Minibinder design against a Selenomonas flagellar hook-associated 2 domain-containing protein

Target sequence: MPTIYSMTQANYGMYRFAQKSGYSLFGGMGTAGNSLFGTQSSRASKGLPSLLNSQGFGSNAYALMNLKANTRAVLKSYHEASDGFYKTFDTAMNSLSKTSAALKNTNFNVTGATEADTQKNTEAVLKNVKDFVSDYNDTIKMFGDYSDVSSRASGMEKLFGDASYKADTLRQVGITVNSASGTLSVNDAALTKALKEEPNRVENILGKNGLAGATEKKVDFAKTQRDKIFPSAQQMLGPNYQRALAYTSAGSLTSMNSYANVGTLLSMFF

Starting binder, 79 residues: MAHYFIILMILALSHLVVIALLNNDPEEAEKYLKKVKKKYKKLKKINPPDDEYKEFKKEVKLLKEIIKELKEFIKKKKS

Backbone model:
Amino acid sequence: MPTIYSMTQANYGMYRFAQKSGYSLFGGMGTAGNSLFGTQSSRASKGLPSLLNSQGFGSNAYALMNLKANTRAVLKSYHEASDGFYKTFDTAMNSLSKTSAALKNTNFNVTGATEADTQKNTEAVLKNVKDFVSDYNDTIKMFGDYSDVSSRASGMEKLFGDASYKADTLRQVGITVNSASGTLSVNDAALTKALKEEPNRVENILGKNGLAGATEKKVDFAKTQRDKIFPSAQQMLGPNYQRALAYTSAGSLTSMNSYANVGTLLSMFF
Amino acid sequence: MAHYFIILMILALSHLVVIALLNNDPEEAEKYLKKVKKKYKKLKKINPPDDEYKEFKKEVKLLKEIIKELKEFIKKKKS
């Protein structure tokens, strides 16, 4: 995937070149390929203008080819970035679903036949709680990383991180809520003590009728909102998307040439 | 990472400014430029991770220059 900066450089260079050339004369094609156009410099103006001229295209066709190629690259990169987010989303939701379910089905009654059995049972509960807390915190972080870009991601961050109203209750069983982030931390000694002294209370707070059950419902809700978290390129552009697609089609060069004063418009590119 | 969605949209909308001018429609071009500016304002409010700060700052500067070029294209078309 080309860097975002290199794509921005290519766009700036194209506009800057068109501005300088259009003010004086239609520009030379050599300056369109300089290093300021980024990693897409394989479209060097020398080779591309020759190919377009051999096909009967004039300098206006060359400018439109460059704009078409850059538009296609931007839309492709947006689609790839969107796919990357949804892969991360799916992974996080599946993992938290699994650890929520494991915590829901945990036997919080750790007392065994021997002291060694009780210790083994206690360690199993701590593992399930810690695995859940790790996924819980990762989910909040994932949505938080996108909260400035998507209001729905911000809403999801708040939804998953809303344990602050239960902070005192969670603290009683060794779970501390970070008031700023909504993330959780586990105090092993406090949780172990709570499991020994009040296992039913730990289950009520953390289990199927507590945090694990509530979180599982939040995962289910987030999954129903999956496609709404980030708009597609089509949704963000609206009618602009149809024009961008039409511009990248085989027929767009012909329709552009039909406009009056094509020479004046081309001065804006070169 | 989230900020690149906004950057990509700014680039796509900037192409639509130019397309509108090629279609001899400077009013529509101004509409797209307004959307570009709105997305740029949103981008400037993002706090990128520390390891991305230098590259993000370069990106914001370069996008500002793109917006200046788009304004000049519209000004030339309307003159």

The site is mostly helical. The binder's first helix runs along target residues I4, N11, L67, T71, V74 and Y78, with V149, F230 and L237 on its flank. Its third helix lies against the target's N-terminal helix, from Y5 to Q19, while its second makes only sparse contact. All structures and binding effects here are computational predictions, with no experimental measurement behind them. Every change is made in the binder and compared with the current lead, initially the starting design.

Trial 1. If E59R is made, binding is probably compromised, according to the prediction. Binder E59, in helix 3, rests against target Y5 and T8 and hydrogen-bonds to T8. With arginine, the complex cannot be modelled with confidence. A carboxylate is a good acceptor for a threonine hydroxyl, and a longer, positive side chain presumably cannot take over that role. E59 stays.

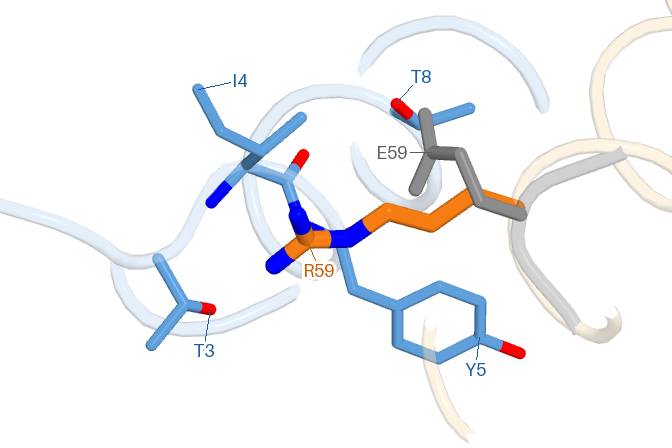
E59R overlaid on the earlier pose near target I4, Y5 and T8, with the old side chain gray, the new one orange and target residues blue. These views use one predicted model apiece and draw its polar contacts as dashes; the text follows the consensus of the predictions, so the two can differ.

Trial 2. With E55R and F73Y together, the complex is predicted to be less stable. Both sit in helix 3, where E55 only grazes target Y5 and F73 lies against target Y15, A18 and Q19. The variant has no reliable pose, so the charge reversal cannot be separated from the added hydroxyl. Neither is kept.

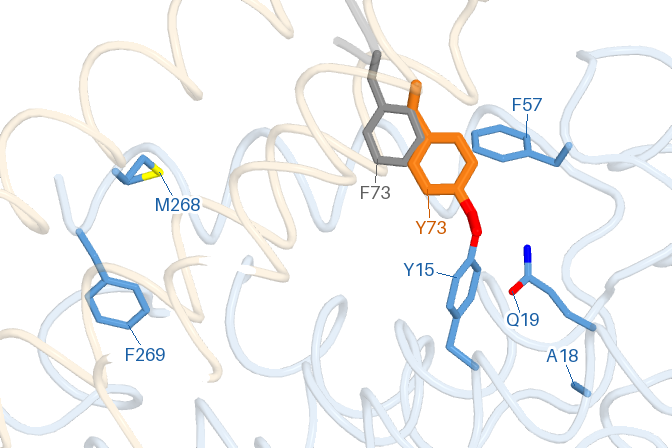
F73Y with target Y15, A18 and Q19.

Trial 3. N23T weakens predicted binding. Binder N23, in helix 1, makes only glancing contact with target Y259, yet the threonine variant has no dependable placement on the target. So faint a contact does not explain the loss, and the starting design remains the current lead.

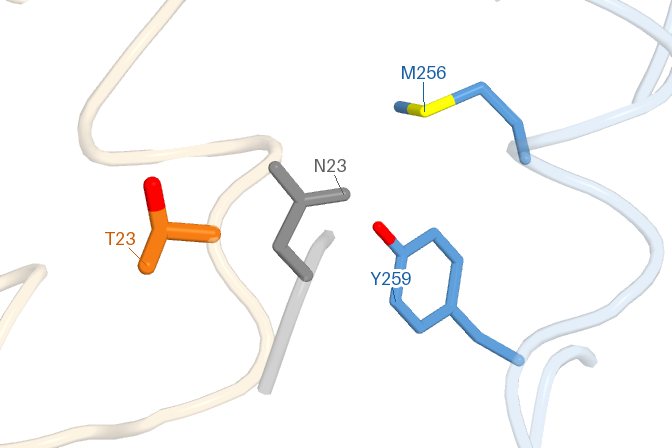
N23T overlaid on the earlier pose near target M256 and Y259.

Trial 4. The computed effect of Y4T and A20N, both in helix 1, is strongly positive. The smaller threonine keeps the tyrosine's contact with target I4. Binder A20 has no steady partner, whereas the asparagine amide hydrogen-bonds to target N240 and R243. Along the helix, binder H15 gains target V74 and binder L16 gains target L237, while binder L8, M9 and L11 lose some packing. The gain could come from less bulk, from the new polar contacts or from both. The pair goes into the current lead.

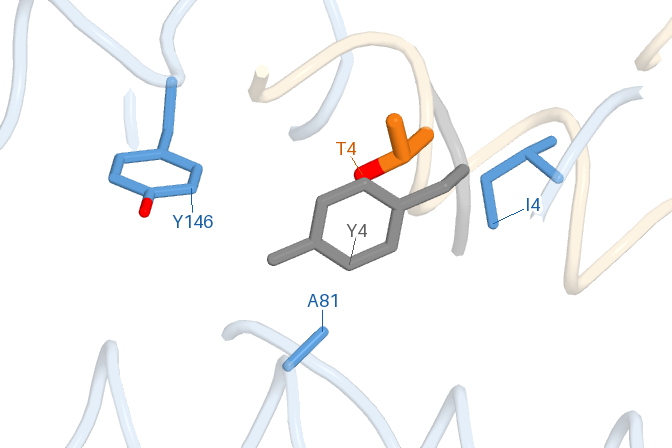
Y4T with target I4, A81 and Y146.

Trial 5. Under E55I, predicted affinity drops sharply. Isoleucine turns a marginal contact between helix 3 and target Y5 into real packing, but the binder shifts. Binder L16 picks up target L266, while binder M9 leaves target Y78 and M236 and binder H15 stops packing against target N11. A hydrophobic gain at the edge seems to come at the expense of the seating of helix 1. E55 stays.

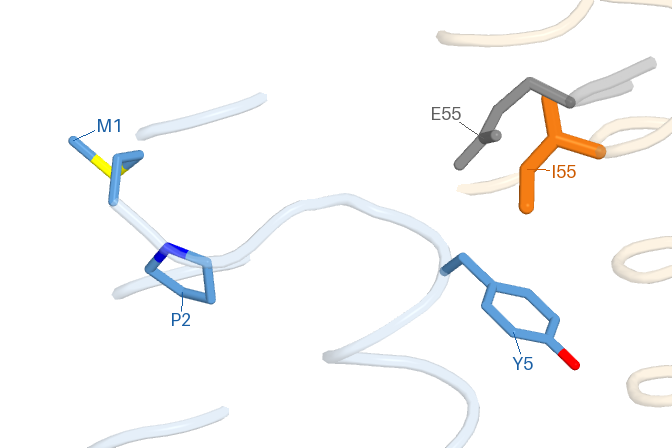
E55I with target M1, P2 and Y5.

Trial 6. If H15N is made, the model suggests that binding improves. In the middle of helix 1, the histidine hydrogen-bonds to target N11 and T71 and packs among neighbors including L67, N70 and V74. Asparagine keeps the T71 bond and the L67 contact, and bonds to target N70 and Y15, the latter partly through backbone. A compact amide that both donates and accepts plausibly suits this polar patch better than a ring. Binder L8 and L11 also pack against target M7, and L8 regains target V74. Binder N20 loses its bonds to target N240 and R243, so these appear dispensable. H15N joins the current lead.

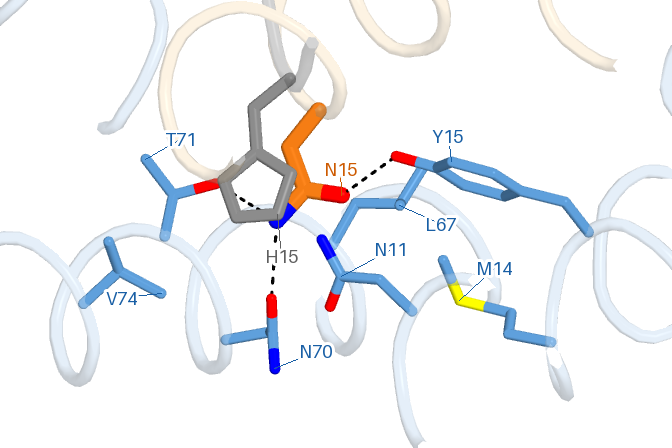
H15N with target N11, Y15, L67, N70, T71 and V74.

Trial 7. Assuming the binder acquires A12L and Y32F, the complex is expected to be far less stable. Binder A12, in helix 1, lightly brushes target T71, V74, L75 and L237. Binder Y32, in helix 2, packs against target L237 and hydrogen-bonds to its backbone. One change adds bulk and the other removes a hydroxyl, but no trustworthy pose emerges to show which matters. The pair is dropped.

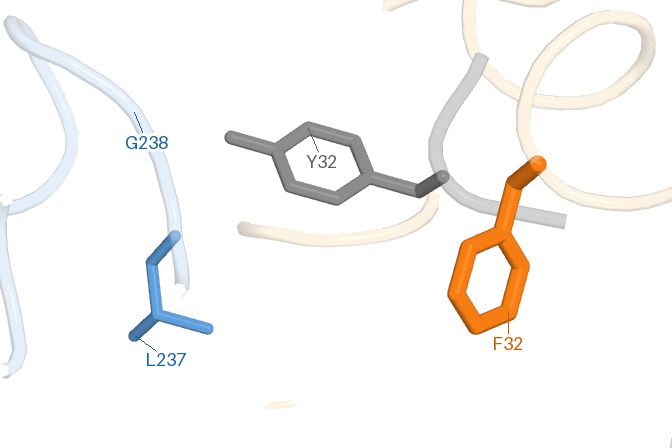
Y32F overlaid on the earlier pose near target L237 and G238.

Trial 8. A12L with K77A greatly weakens modelled binding. Here the leucine does settle against target V74, L75, M236 and L237, while alanine gives up the contact that K77, in helix 3, makes with target F26. In helix 1, binder L8, M9 and L13 lose target M7, P231 and L237, respectively. The leucine may be wedging its neighbors away, although the lost lysine could also contribute. Neither is kept.

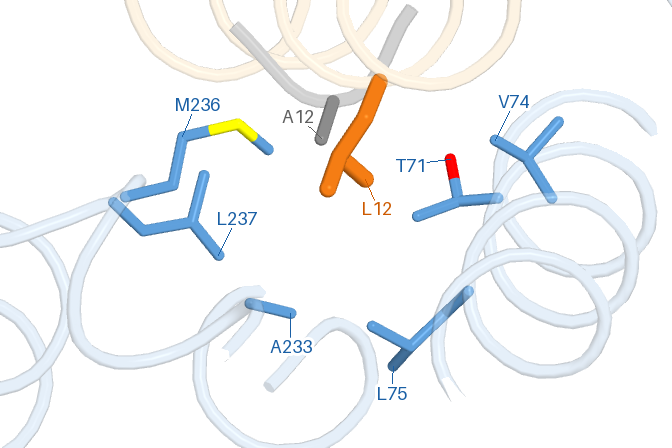
A12L with target V74, L75, M236 and L237.

Trial 9. The predicted effect of M9I, I46N and E65M is strongly negative. In the current lead, M9 of helix 1 touches target Y78, P231 and M236, the loop residue I46 touches target D148, and E65 of helix 3 lies on target Y12. The variant's placement is too uncertain to blame the branching at 9, the polarity at 46 or the lost charge at 65. All are discarded.

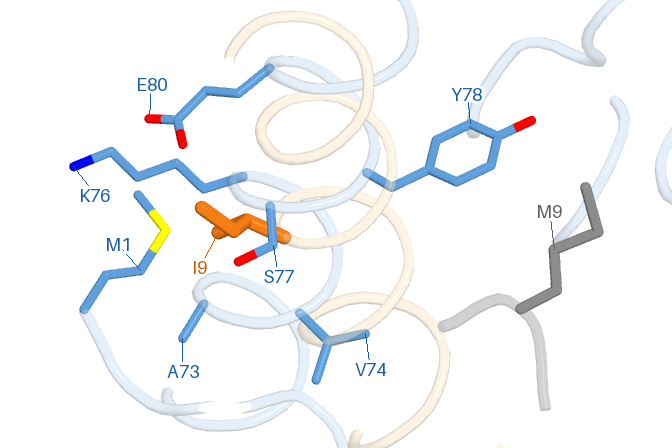
M9I overlaid on the earlier pose near target V74, S77 and Y78.

Trial 10. Under I46A, I66F and F73M, computed affinity falls steeply. Alanine in the loop scarcely reaches target D148. In helix 3, F66 adds target N11 to the isoleucine's contacts with target Y12 and Y15, and M73 keeps the phenylalanine's contacts with target Y15 and Q19. However, binder S14 loses a backbone hydrogen bond to target Y15, binder E69 loses its packing on that residue, and binder K42 loses its bond to the backbone of target V149. Reshaping the side chains around target Y15 may disturb the fit, but no change is isolated. The current lead stands.

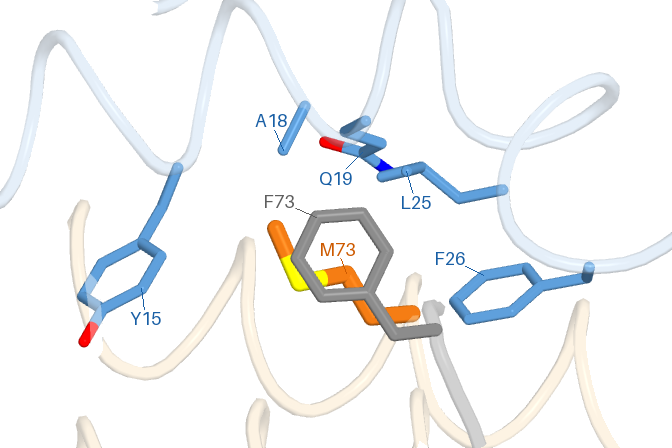
F73M with target Y15, A18, Q19, L25 and F26.

Trial 11. If A12L is made alone, predicted binding is severely compromised. Alanine's light contacts with target T71, V74, L75 and L237 give way to a complex with no credible pose. Leucine is thus enough to cause a large loss without its partners from trials 7 and 8. The likely reading is that the hydrophobic space here is too shallow to take it without disturbing the helix. A12 stays.

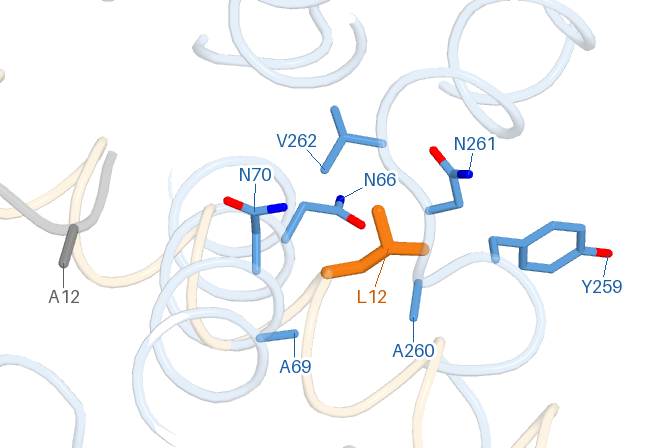
A12L overlaid on the earlier pose, with target N66, A69, N70 and Y259 to V262.

Trial 12. Assuming the binder acquires only Y32F, the modelled complex is much less stable. Phenylalanine lacks the hydroxyl that links helix 2 to the backbone of target L237, and the pose becomes unreliable. That bond may help position this particular lead, though there is no dependable structure to confirm it. Y32 stays.

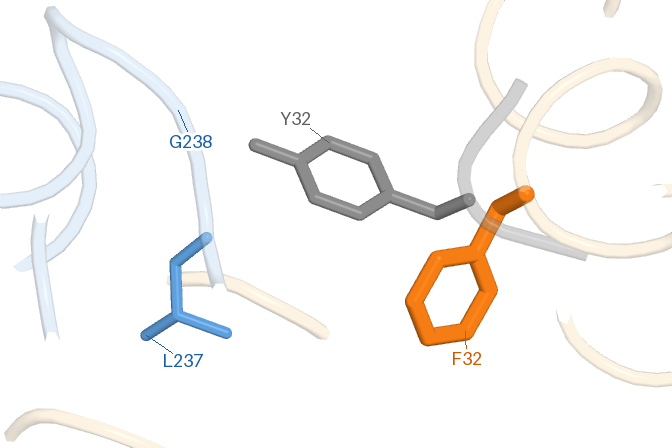
Y32F overlaid on the earlier pose beside target L237 and G238.

Trial 13. I6L, I7V and F73M together greatly weaken predicted binding. In helix 1, L6 still meets target V149 and V7 still meets target I4. In helix 3, M73 holds target Y15 but loses Q19. Binder L8 and M9 lose target M7 and P231, and binder K42 loses its bond to the backbone of target V149. F73M is shared with trial 10, which casts suspicion on giving up the flat ring, but it is never tested alone. None is kept.

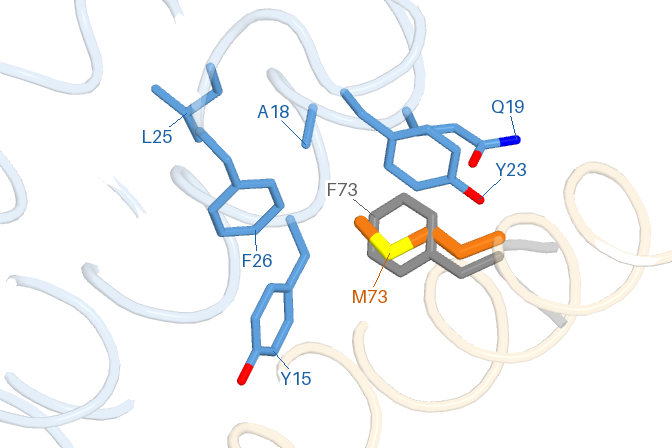
F73M with target Y15, Q19, Y23, L25 and F26.

Trial 14. The computed effect of F5A, I7V and M9Q, all in helix 1, is positive. Binder F5 spreads across target Y78, A81, S82, Y146 and F230, whereas alanine touches just V149 and F230. Valine keeps the contact with target I4. Glutamine lets go of target P231 but preserves methionine's packing on target Y78 and M236, and adds a hydrogen bond to Y78. Binder A2, I6 and V18 gain target D145, D148 and F26, respectively, while binder A2 and K42 lose their links to target V149, and binder I46 leaves target D148. Less bulk and a polar partner for the tyrosine may let the helix sit better, but the credit belongs to the set. All three enter the current lead.

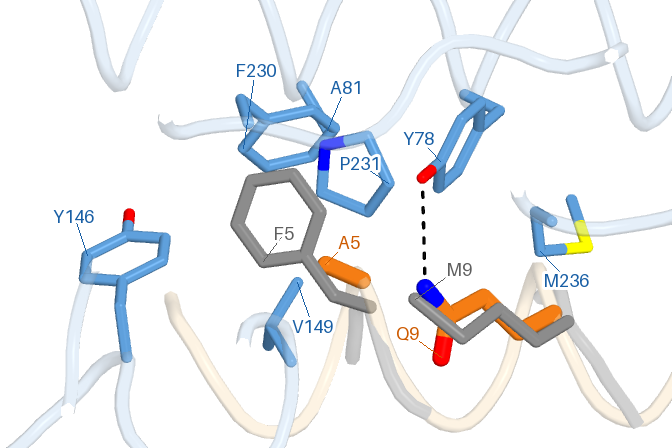
F5A and M9Q with target Y78, Y146, V149, F230 and M236.

Trial 15. Under L22T, predicted affinity holds roughly steady. Binder L22, late in helix 1, packs against target L25, F26, A63 and L64. Threonine keeps F26 and L64 and hydrogen-bonds to the backbone of target L25, apparently an even trade for the lost packing. The current lead keeps leucine.

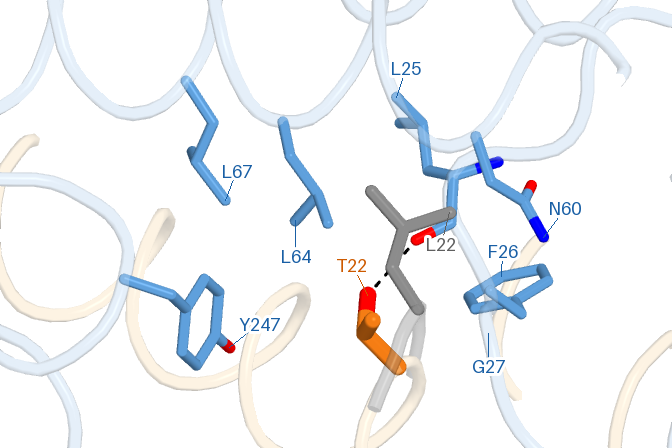
L22T with target L25, F26, L64 and L67.

Trial 16. If Y32F is made in the current lead, modelled binding is essentially untouched. The ring still packs on target L237 without the backbone hydrogen bond, and binder K77 gains contact with target F26. Given the large loss in trial 12, the hydroxyl's value seems to depend on the rest of the binder, and the changes of trial 14 may have reduced the need for it. Y32 is retained.

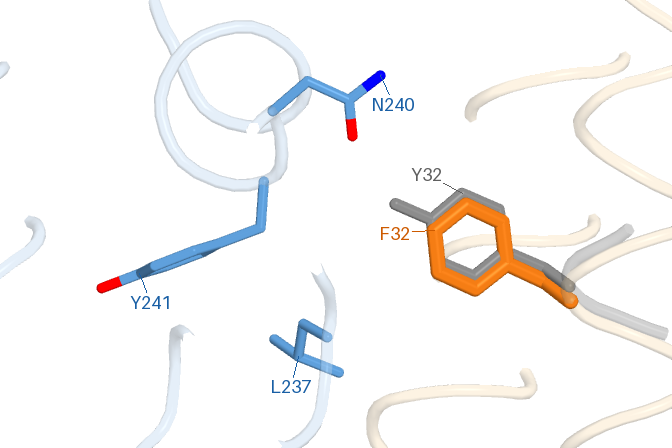
Y32F with target L237, N240 and Y241.

The best design is that of trial 14, carrying Y4T, F5A, I7V, M9Q, H15N and A20N, all in helix 1. Its interface is modelled with confidence, and it is predicted to bind far better than the starting design.

Final sequence: MAHTAIVLQILALSNLVVINLLNNDPEEAEKYLKKVKKKYKKLKKINPPDDEYKEFKKEVKLLKEIIKELKEFIKKKKS

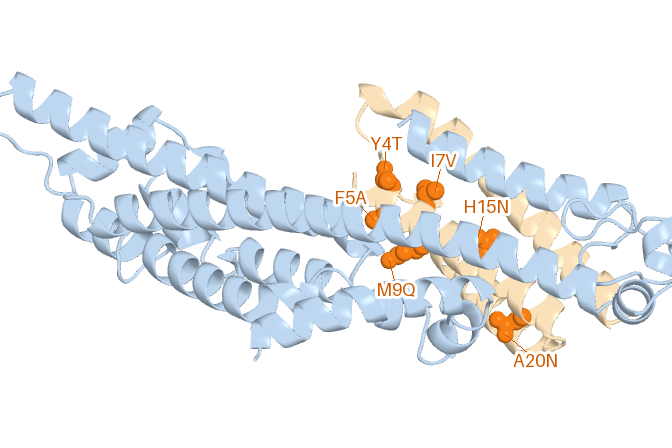
The whole final complex, with the target pale blue, the binder pale orange and side chains that differ from the start as orange spheres.

The predictions favor a first helix with modest side chains and well-placed amides. The clearest case is asparagine at binder position 15, bonding to target N11, Y15, N70 and T71. Position 12 favors alanine over leucine. Small residues at 4, 5 and 7, glutamine at 9 facing target Y78, and asparagine at 20 are supported only in combination. Binder L8, L11, L13, L16, V18 and I19 supply hydrophobic packing, though none is varied, and position 22 accepts leucine or threonine.

In helix 3, the predictions favor keeping E59 for target T8 and, less certainly, I66 and F73 against target Y15. Tyrosine is the safer choice at 32, since phenylalanine is tolerated in only one background. They argue against arginine at 59, threonine at 23, and extra hydrophobic contact at 12 or 55, where a local gain comes with lost packing along helix 1.